User: What surface of the target does this nanobody cover?

Model: It covers helices and adjoining loops of a MazZ domain-containing dATP/dGTP diphosphohydrolase from Bacteroidota, a patch mixing hydrophobic and charged side chains. All structures and binding changes here are computed, with no measurement to confirm them.

User: These are the sequences, each numbered sequentially, without antibody numbering.

Target: MDIIALEKERLEWSLRTFTEATPMGSLQKAKEEIREIEEDITKNIKNPVEYADAIMCIFDVAARMGISAEEVMIAYEEKLTINMKRTWKKNSNNSYSHIKS

Starting binder: EVQLVESGGGQVETGGSLRLSCQASGSVSSINIVAWFRQRPGKEREFVATISWARGWTTYGSSVKGRFTISRDNAKSTVYLQMNSLKPEDTAVYYCYAQMVYSPSWGQGTQVTVSS

The predicted pose of the binder on its target:
Amino acid sequence: MDIIALEKERLEWSLRTFTEATPMGSLQKAKEEIREIEEDITKNIKNPVEYADAIMCIFDVAARMGISAEEVMIAYEEKLTINMKRTWKKNSNNSYSHIKS
Amino acid sequence: EVQLVESGGGQVETGGSLRLSCQASGSVSSINIVAWFRQRPGKEREFVATISWARGWTTYGSSVKGRFTISRDNAKSTVYLQMNSLKPEDTAVYYCYAQMVYSPSWGQGTQVTVSS
């Protein structure tokens, strides 16, 4: 499955269907999907749909800000490379933050 | 606020070409993407093409891919739609659309009529 091709299709559909949508509106929708993921985690529910919904919302925010899915994925690859070379510190909530060097 | 004014519509024969313009005014630095839509008689509004304002990436609806080209001239705050190999089914009112952070803006539309 080609995520770049899927995103072009999704954006065309989104622009045609939601003519009054905005990047800020899509961001608020993304926050809702993240809350639903949090609920699933709390209940140990394995539902990939909520993750797909959140991902689609984030791509929609980027596209409506003028950033293509291709540009996002290029940045993803670059950031992954950078992050793998960083030093990381565990936070009290069991997440990690990089140590600025 | 961004205001959009379309121009360049008109009547043309099948196989002909037209170039539409969309002039943006107001807070044009706030524009993230511009798109063209069209509404054919008795049909739902249809996506035609989009271009990102700063970066210039484009995408096209399947019915126009290969025939239409969207472009922009940021210095003139203008987006163009070059329409080639026109068909009678391209007859529609063409609308310019701009996406900003908190709102879209729509133009009032320009009529394109493709005769047999």

Is predicted affinity enhanced over the start by binder substitutions I to A at position 33, S to N at 52 and Y to T at 102?

Model: No, greatly diminished. The original side chains rest on target L15, G66 and M24, respectively. The variant has no reliable pose, so the cause is unclear.

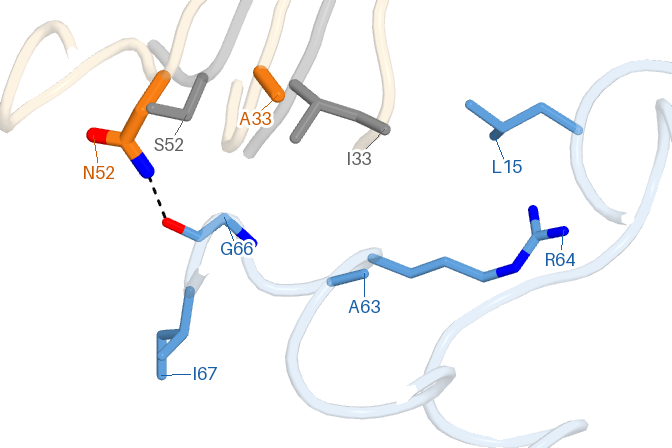
Substitutions at 33 and 52 near target L15 and G66, with old side chains gray, new ones orange and target residues blue. In every panel, a dashed line is a polar contact in that particular model; some don't hold up in repeat predictions, and the text doesn't count them.

User: Evaluate N to V at position 32, S to H at 52 and Y to F at 102: better, worse or equivalent?

Model: A far worse predicted binder, which cannot be placed confidently. Valine lacks the amide with which binder N32 can hydrogen-bond to target R64's backbone, and histidine might crowd target G66.

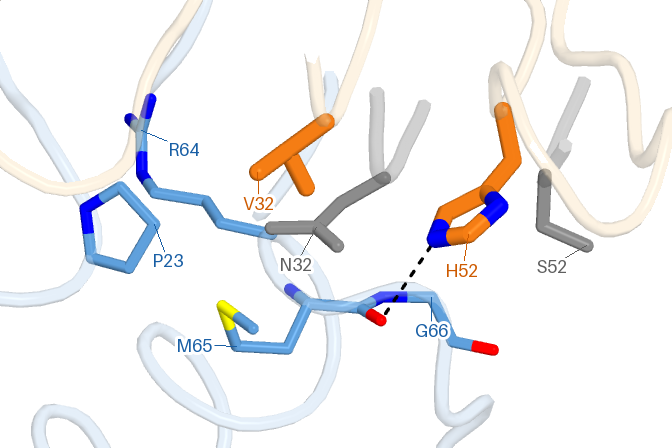
Substitutions at 32 and 52 near target R64, M65 and G66.

User: Does binding improve with R to K at position 55, T to G at 59 and S to W at 103?

Model: No, predicted binding declines sharply, with no dependable pose. Binder R55 forms a salt bridge with target E71, while T59 and S103 only graze the target. Lysine keeps the charge, so charge alone does not explain this.

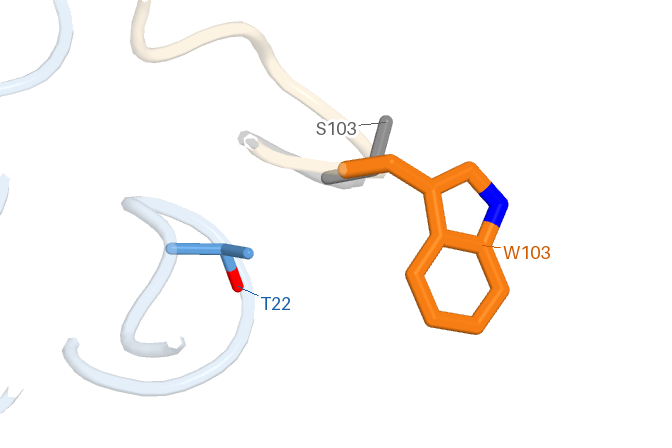
S to W at 103 near target T22, overlaid on the earlier pose.

User: Does it bind better with W to D at position 57, Y to W at 102 and P to S at 104?

Model: No, far worse in the prediction, and its placement is uncertain. Binder W57 lies across target L11, G66, I67 and S68, a spread that small, charged aspartate is unlikely to cover. The start remains the best design so far.

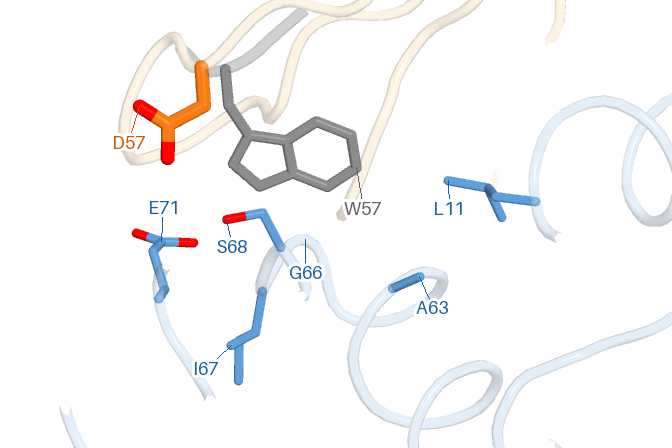
W to D at 57 near target L11, G66, I67 and S68.

User: After I to L at position 33, Y to K at 97 and P to V at 104, does it bind more or less avidly?

Model: More avidly, the prediction suggests. Binder residue 33 shifts from target L15 to R64, and V104 keeps proline's contact with target E20. Binder K97 gives up tyrosine's contacts with target L15 and R64 but hydrogen-bonds to T19's backbone, perhaps offsetting repulsion from nearby R64. All three substitutions carry forward.

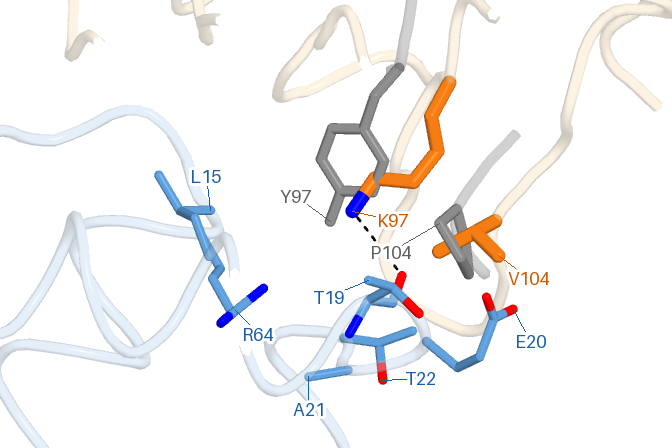
Substitutions at 97 and 104 near target T19, E20 and R64.

User: Do S to K at position 103 and V to S at 104 make it stickier than that design?

Model: No, it is predicted to be less sticky. Binder residue 103 only brushes target T22 either way. Serine at 104 loses valine's packing against target E20, the likelier cause.

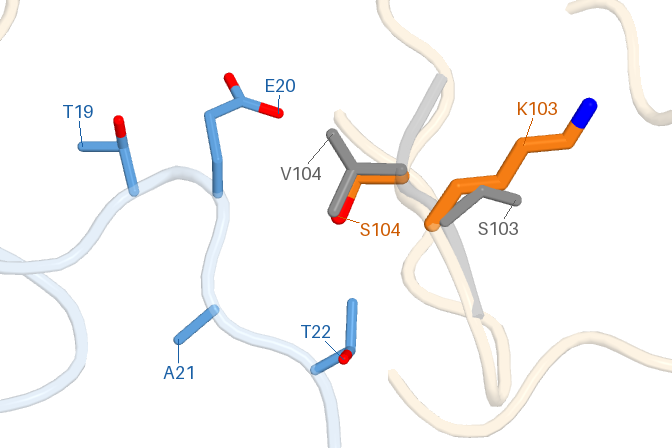
Substitutions at 103 and 104 near target E20 and T22.

User: Is affinity enhanced by S to T at position 52, K to N at 97 and M to H at 100?

Model: No, predicted affinity is greatly diminished. Binder T52 sits closer against target G66, and H100 stays peripheral. Binder N97 removes the charge beside target R64 but loses the hydrogen bond to T19, which may matter more.

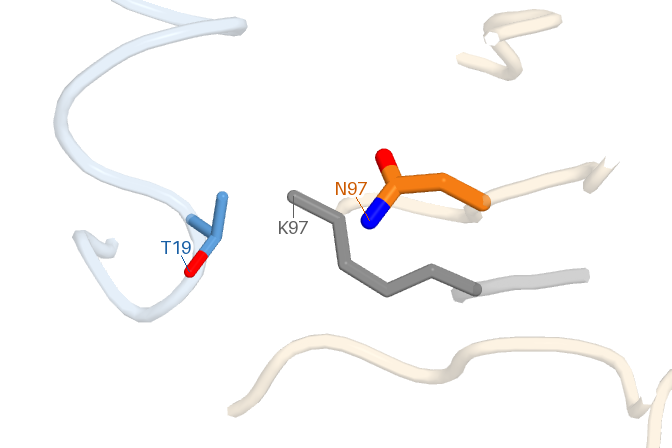
K to N at 97 beside target T19.

User: Evaluate N to R at position 32 with S to T at 52.

Model: A far worse predicted binder. Binder residue 32 still meets target M65 and T52 presses on G66, while binder W57 leaves target L11 and A63 for E70 and E71. Added bulk may displace its loop.

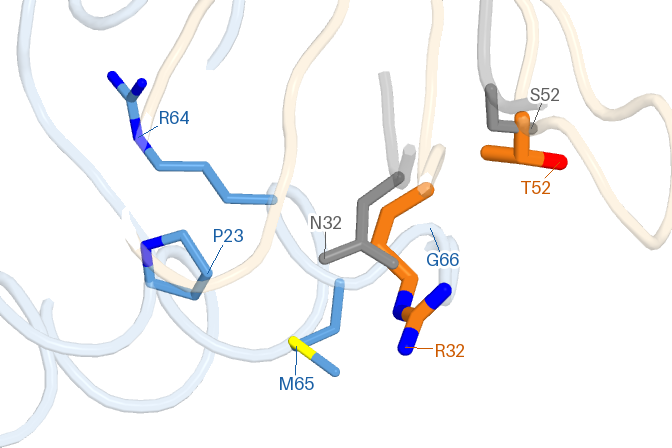
Substitutions at 32 and 52 near target M65 and G66.

User: Does binding improve with N to G at position 32, Q to I at 99 and V to P at 101?

Model: Yes, predicted binding improves, making this the best design so far. Binder G32 largely releases target M65, and I99 keeps target P23 while dropping glutamine's hydrogen bonds to R64. Binder P101 retains target M65 and a backbone hydrogen bond with M24, but loses one to T22. Binder L33 gains target A63, and R55 gains I67. Better seating or a proline-stiffened loop may outweigh the losses.

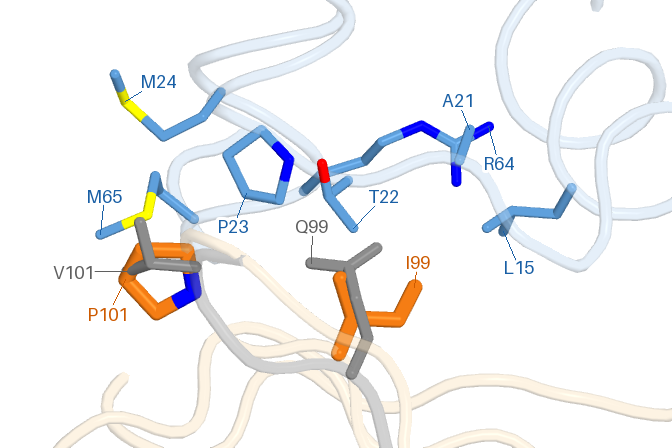
Substitutions at 99 and 101 near target P23, M24, R64 and M65.

User: Does it bind better with G to S at position 32, L to F at 33 and V to A at 104?

Model: No, it is predicted to be far worse, without a trustworthy pose. Phenylalanine may not fit where leucine meets target A63 and R64, and alanine offers target E20 less surface than valine.

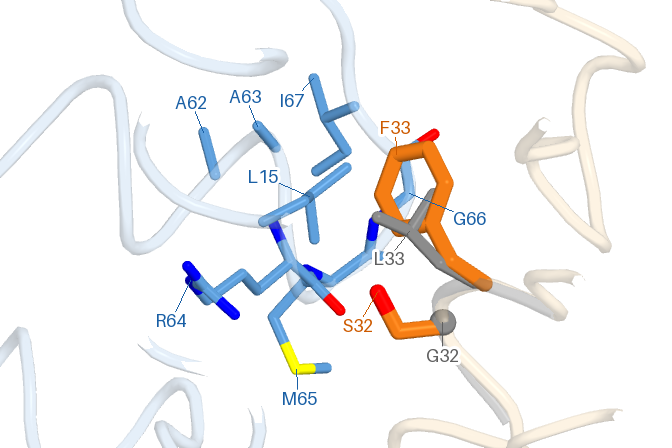
Substitutions at 32 and 33 near target A63 and R64, overlaid on the earlier pose.

User: After G to N at position 32, I to E at 99 and P to V at 101, is binding more or less avid?

Model: Much less avid, by prediction. Binder N32 and V101 regain packing on target M65 and M24, respectively, and E99 trades target P23 for a salt bridge with R64. The recently gained contacts with target A63 and I67 from binder L33 and R55 disappear. A new salt bridge evidently guarantees nothing.

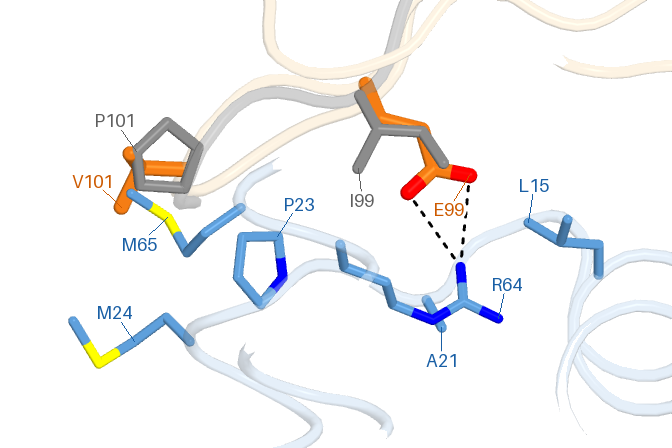
Substitutions at 99 and 101 near target P23, M24 and R64.

User: Do T to L at position 59 and M to Q at 100 make it stickier?

Model: Yes, stickier in the prediction, so both carry forward. Threonine only skims target E12, whereas leucine nestles against target L11 and the K8 and E12 side chains, whose carbon stems suit a hydrophobic neighbor. Binder residue 100 stays marginal, so leucine probably contributes more.

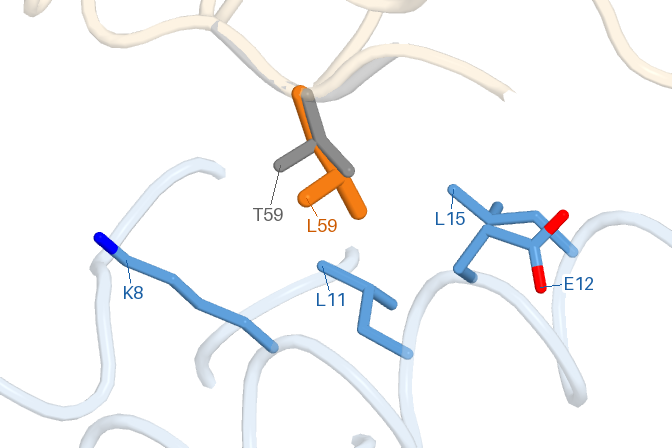
T to L at 59 near target K8, L11 and E12.

User: Is affinity enhanced over the best design so far by G to M at position 32, R to N at 55 and L to V at 59?

Model: No, computed affinity is greatly diminished. Binder M32 gains target M65, but N55 loses target I67 and replaces the E71 salt bridge with a hydrogen bond. Shorter V59 keeps only target E12, so lost reach may contribute.

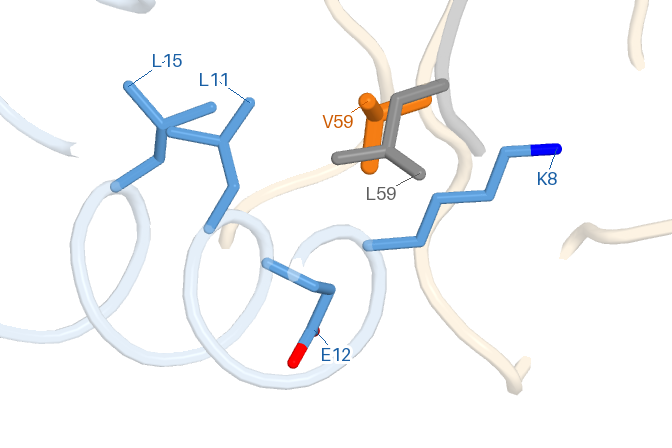
L to V at 59 near target K8, L11 and E12.

User: Evaluate W to Q at position 57 with L to Y at 59.

Model: A far worse predicted binder. Glutamine keeps only target S68, giving up tryptophan's broad packing and hydrogen bond to G66's backbone. Tyrosine retains target K8 and L11 but loses E12.

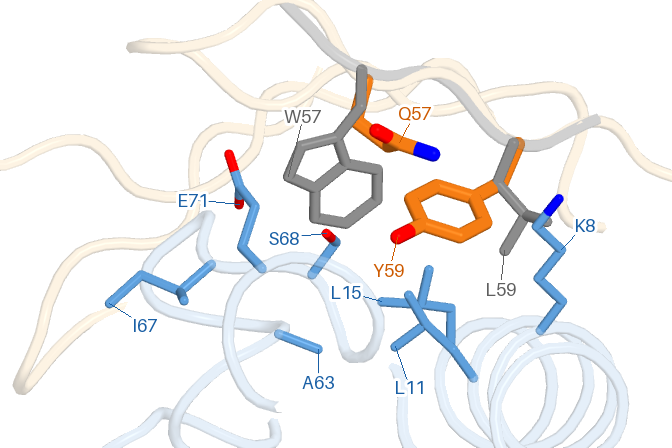
Substitutions at 57 and 59 near target K8, L11, I67 and S68.

User: Does binding improve with G to T at position 32, I to Y at 99 and Y to S at 102?

Model: No, predicted binding declines sharply. Binder T32 gains target M65 and a hydrogen bond to R64's backbone, but Y99 leaves target P23 for L15, and S102 scarcely reaches M24. Losing that hydrophobic cover may be costly.

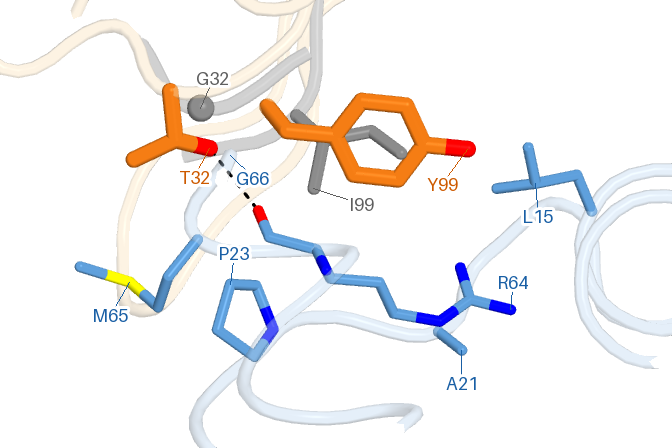
Substitutions at 32 and 99 near target L15, P23, R64 and M65.

User: Does it bind better with S to P at position 52, P to Y at 101 and Y to H at 102?

Model: No, worse in the prediction. Binder residues 101 and 102 keep their contacts with target M24 and M65. Proline still touches target G66 but cannot donate serine's hydrogen bond, a possible cause.

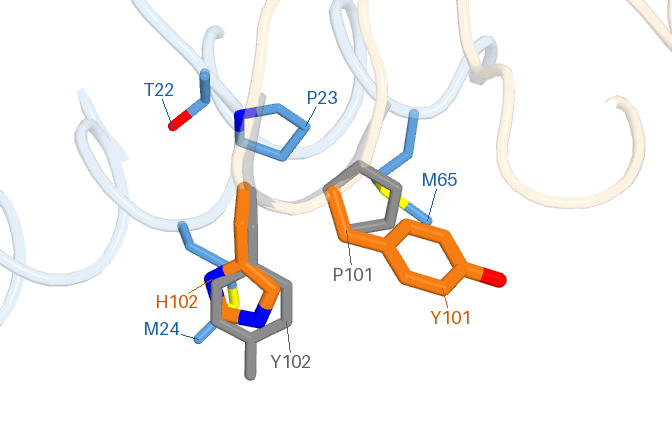
Substitutions at 101 and 102 near target M24 and M65.

User: After W to L at position 57, L to Y at 59 and V to N at 104, is binding more or less avid?

Model: Much less avid, by prediction. Binder L57 only grazes target S68 and E71, and Y59 again misses E12. Binder N104 adds hydrogen bonds to the backbone of target E20 and A21, apparently too little to compensate.

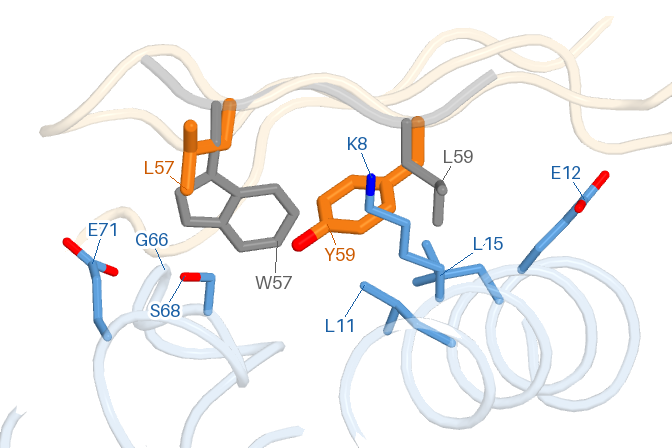
Substitutions at 57 and 59 near target K8, L11, E12 and S68.

User: Which design is best overall?

Model: The one that gains L59 and Q100, on top of G32, L33, K97, I99, P101 and V104. It is predicted to bind far better than the start, with a confidently modelled interface.

Final binder: EVQLVESGGGQVETGGSLRLSCQASGSVSSIGLVAWFRQRPGKEREFVATISWARGWTLYGSSVKGRFTISRDNAKSTVYLQMNSLKPEDTAVYYCKAIQPYSVSWGQGTQVTVSS

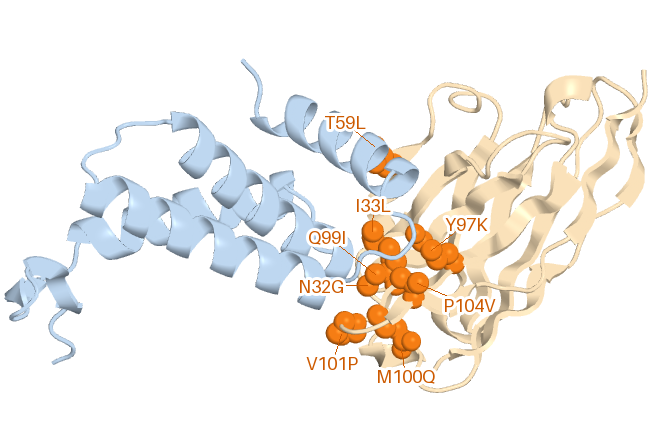
The final complex, target pale blue and binder pale orange, with side chains that differ from the start as orange spheres.

User: What does this target want from a binder?

Model: The predictions favor fitted hydrophobic packing with hydrogen bonds to the target's backbone, though no substitution is tested alone. They favor tryptophan at binder position 57 over target L11 and G66 to S68, a small donor at 52 for G66, and arginine at 55 for I67 and E71. Leucines suit binder 59, against target K8, L11 and E12, and 33, against A63 and R64. Binder F37, F47, T50 and W106 stay unchanged along target E12 to E20.

In the binder's CDR3 loop, they favor K97 for target T19, I99 for P23, P101 for M65 and M24's backbone, Y102 for M24, and V104 for E20. They argue against replacing binder S52 or W57, enlarging G32, shortening L59, or trading hydrophobic packing for a salt bridge or hydrogen bond.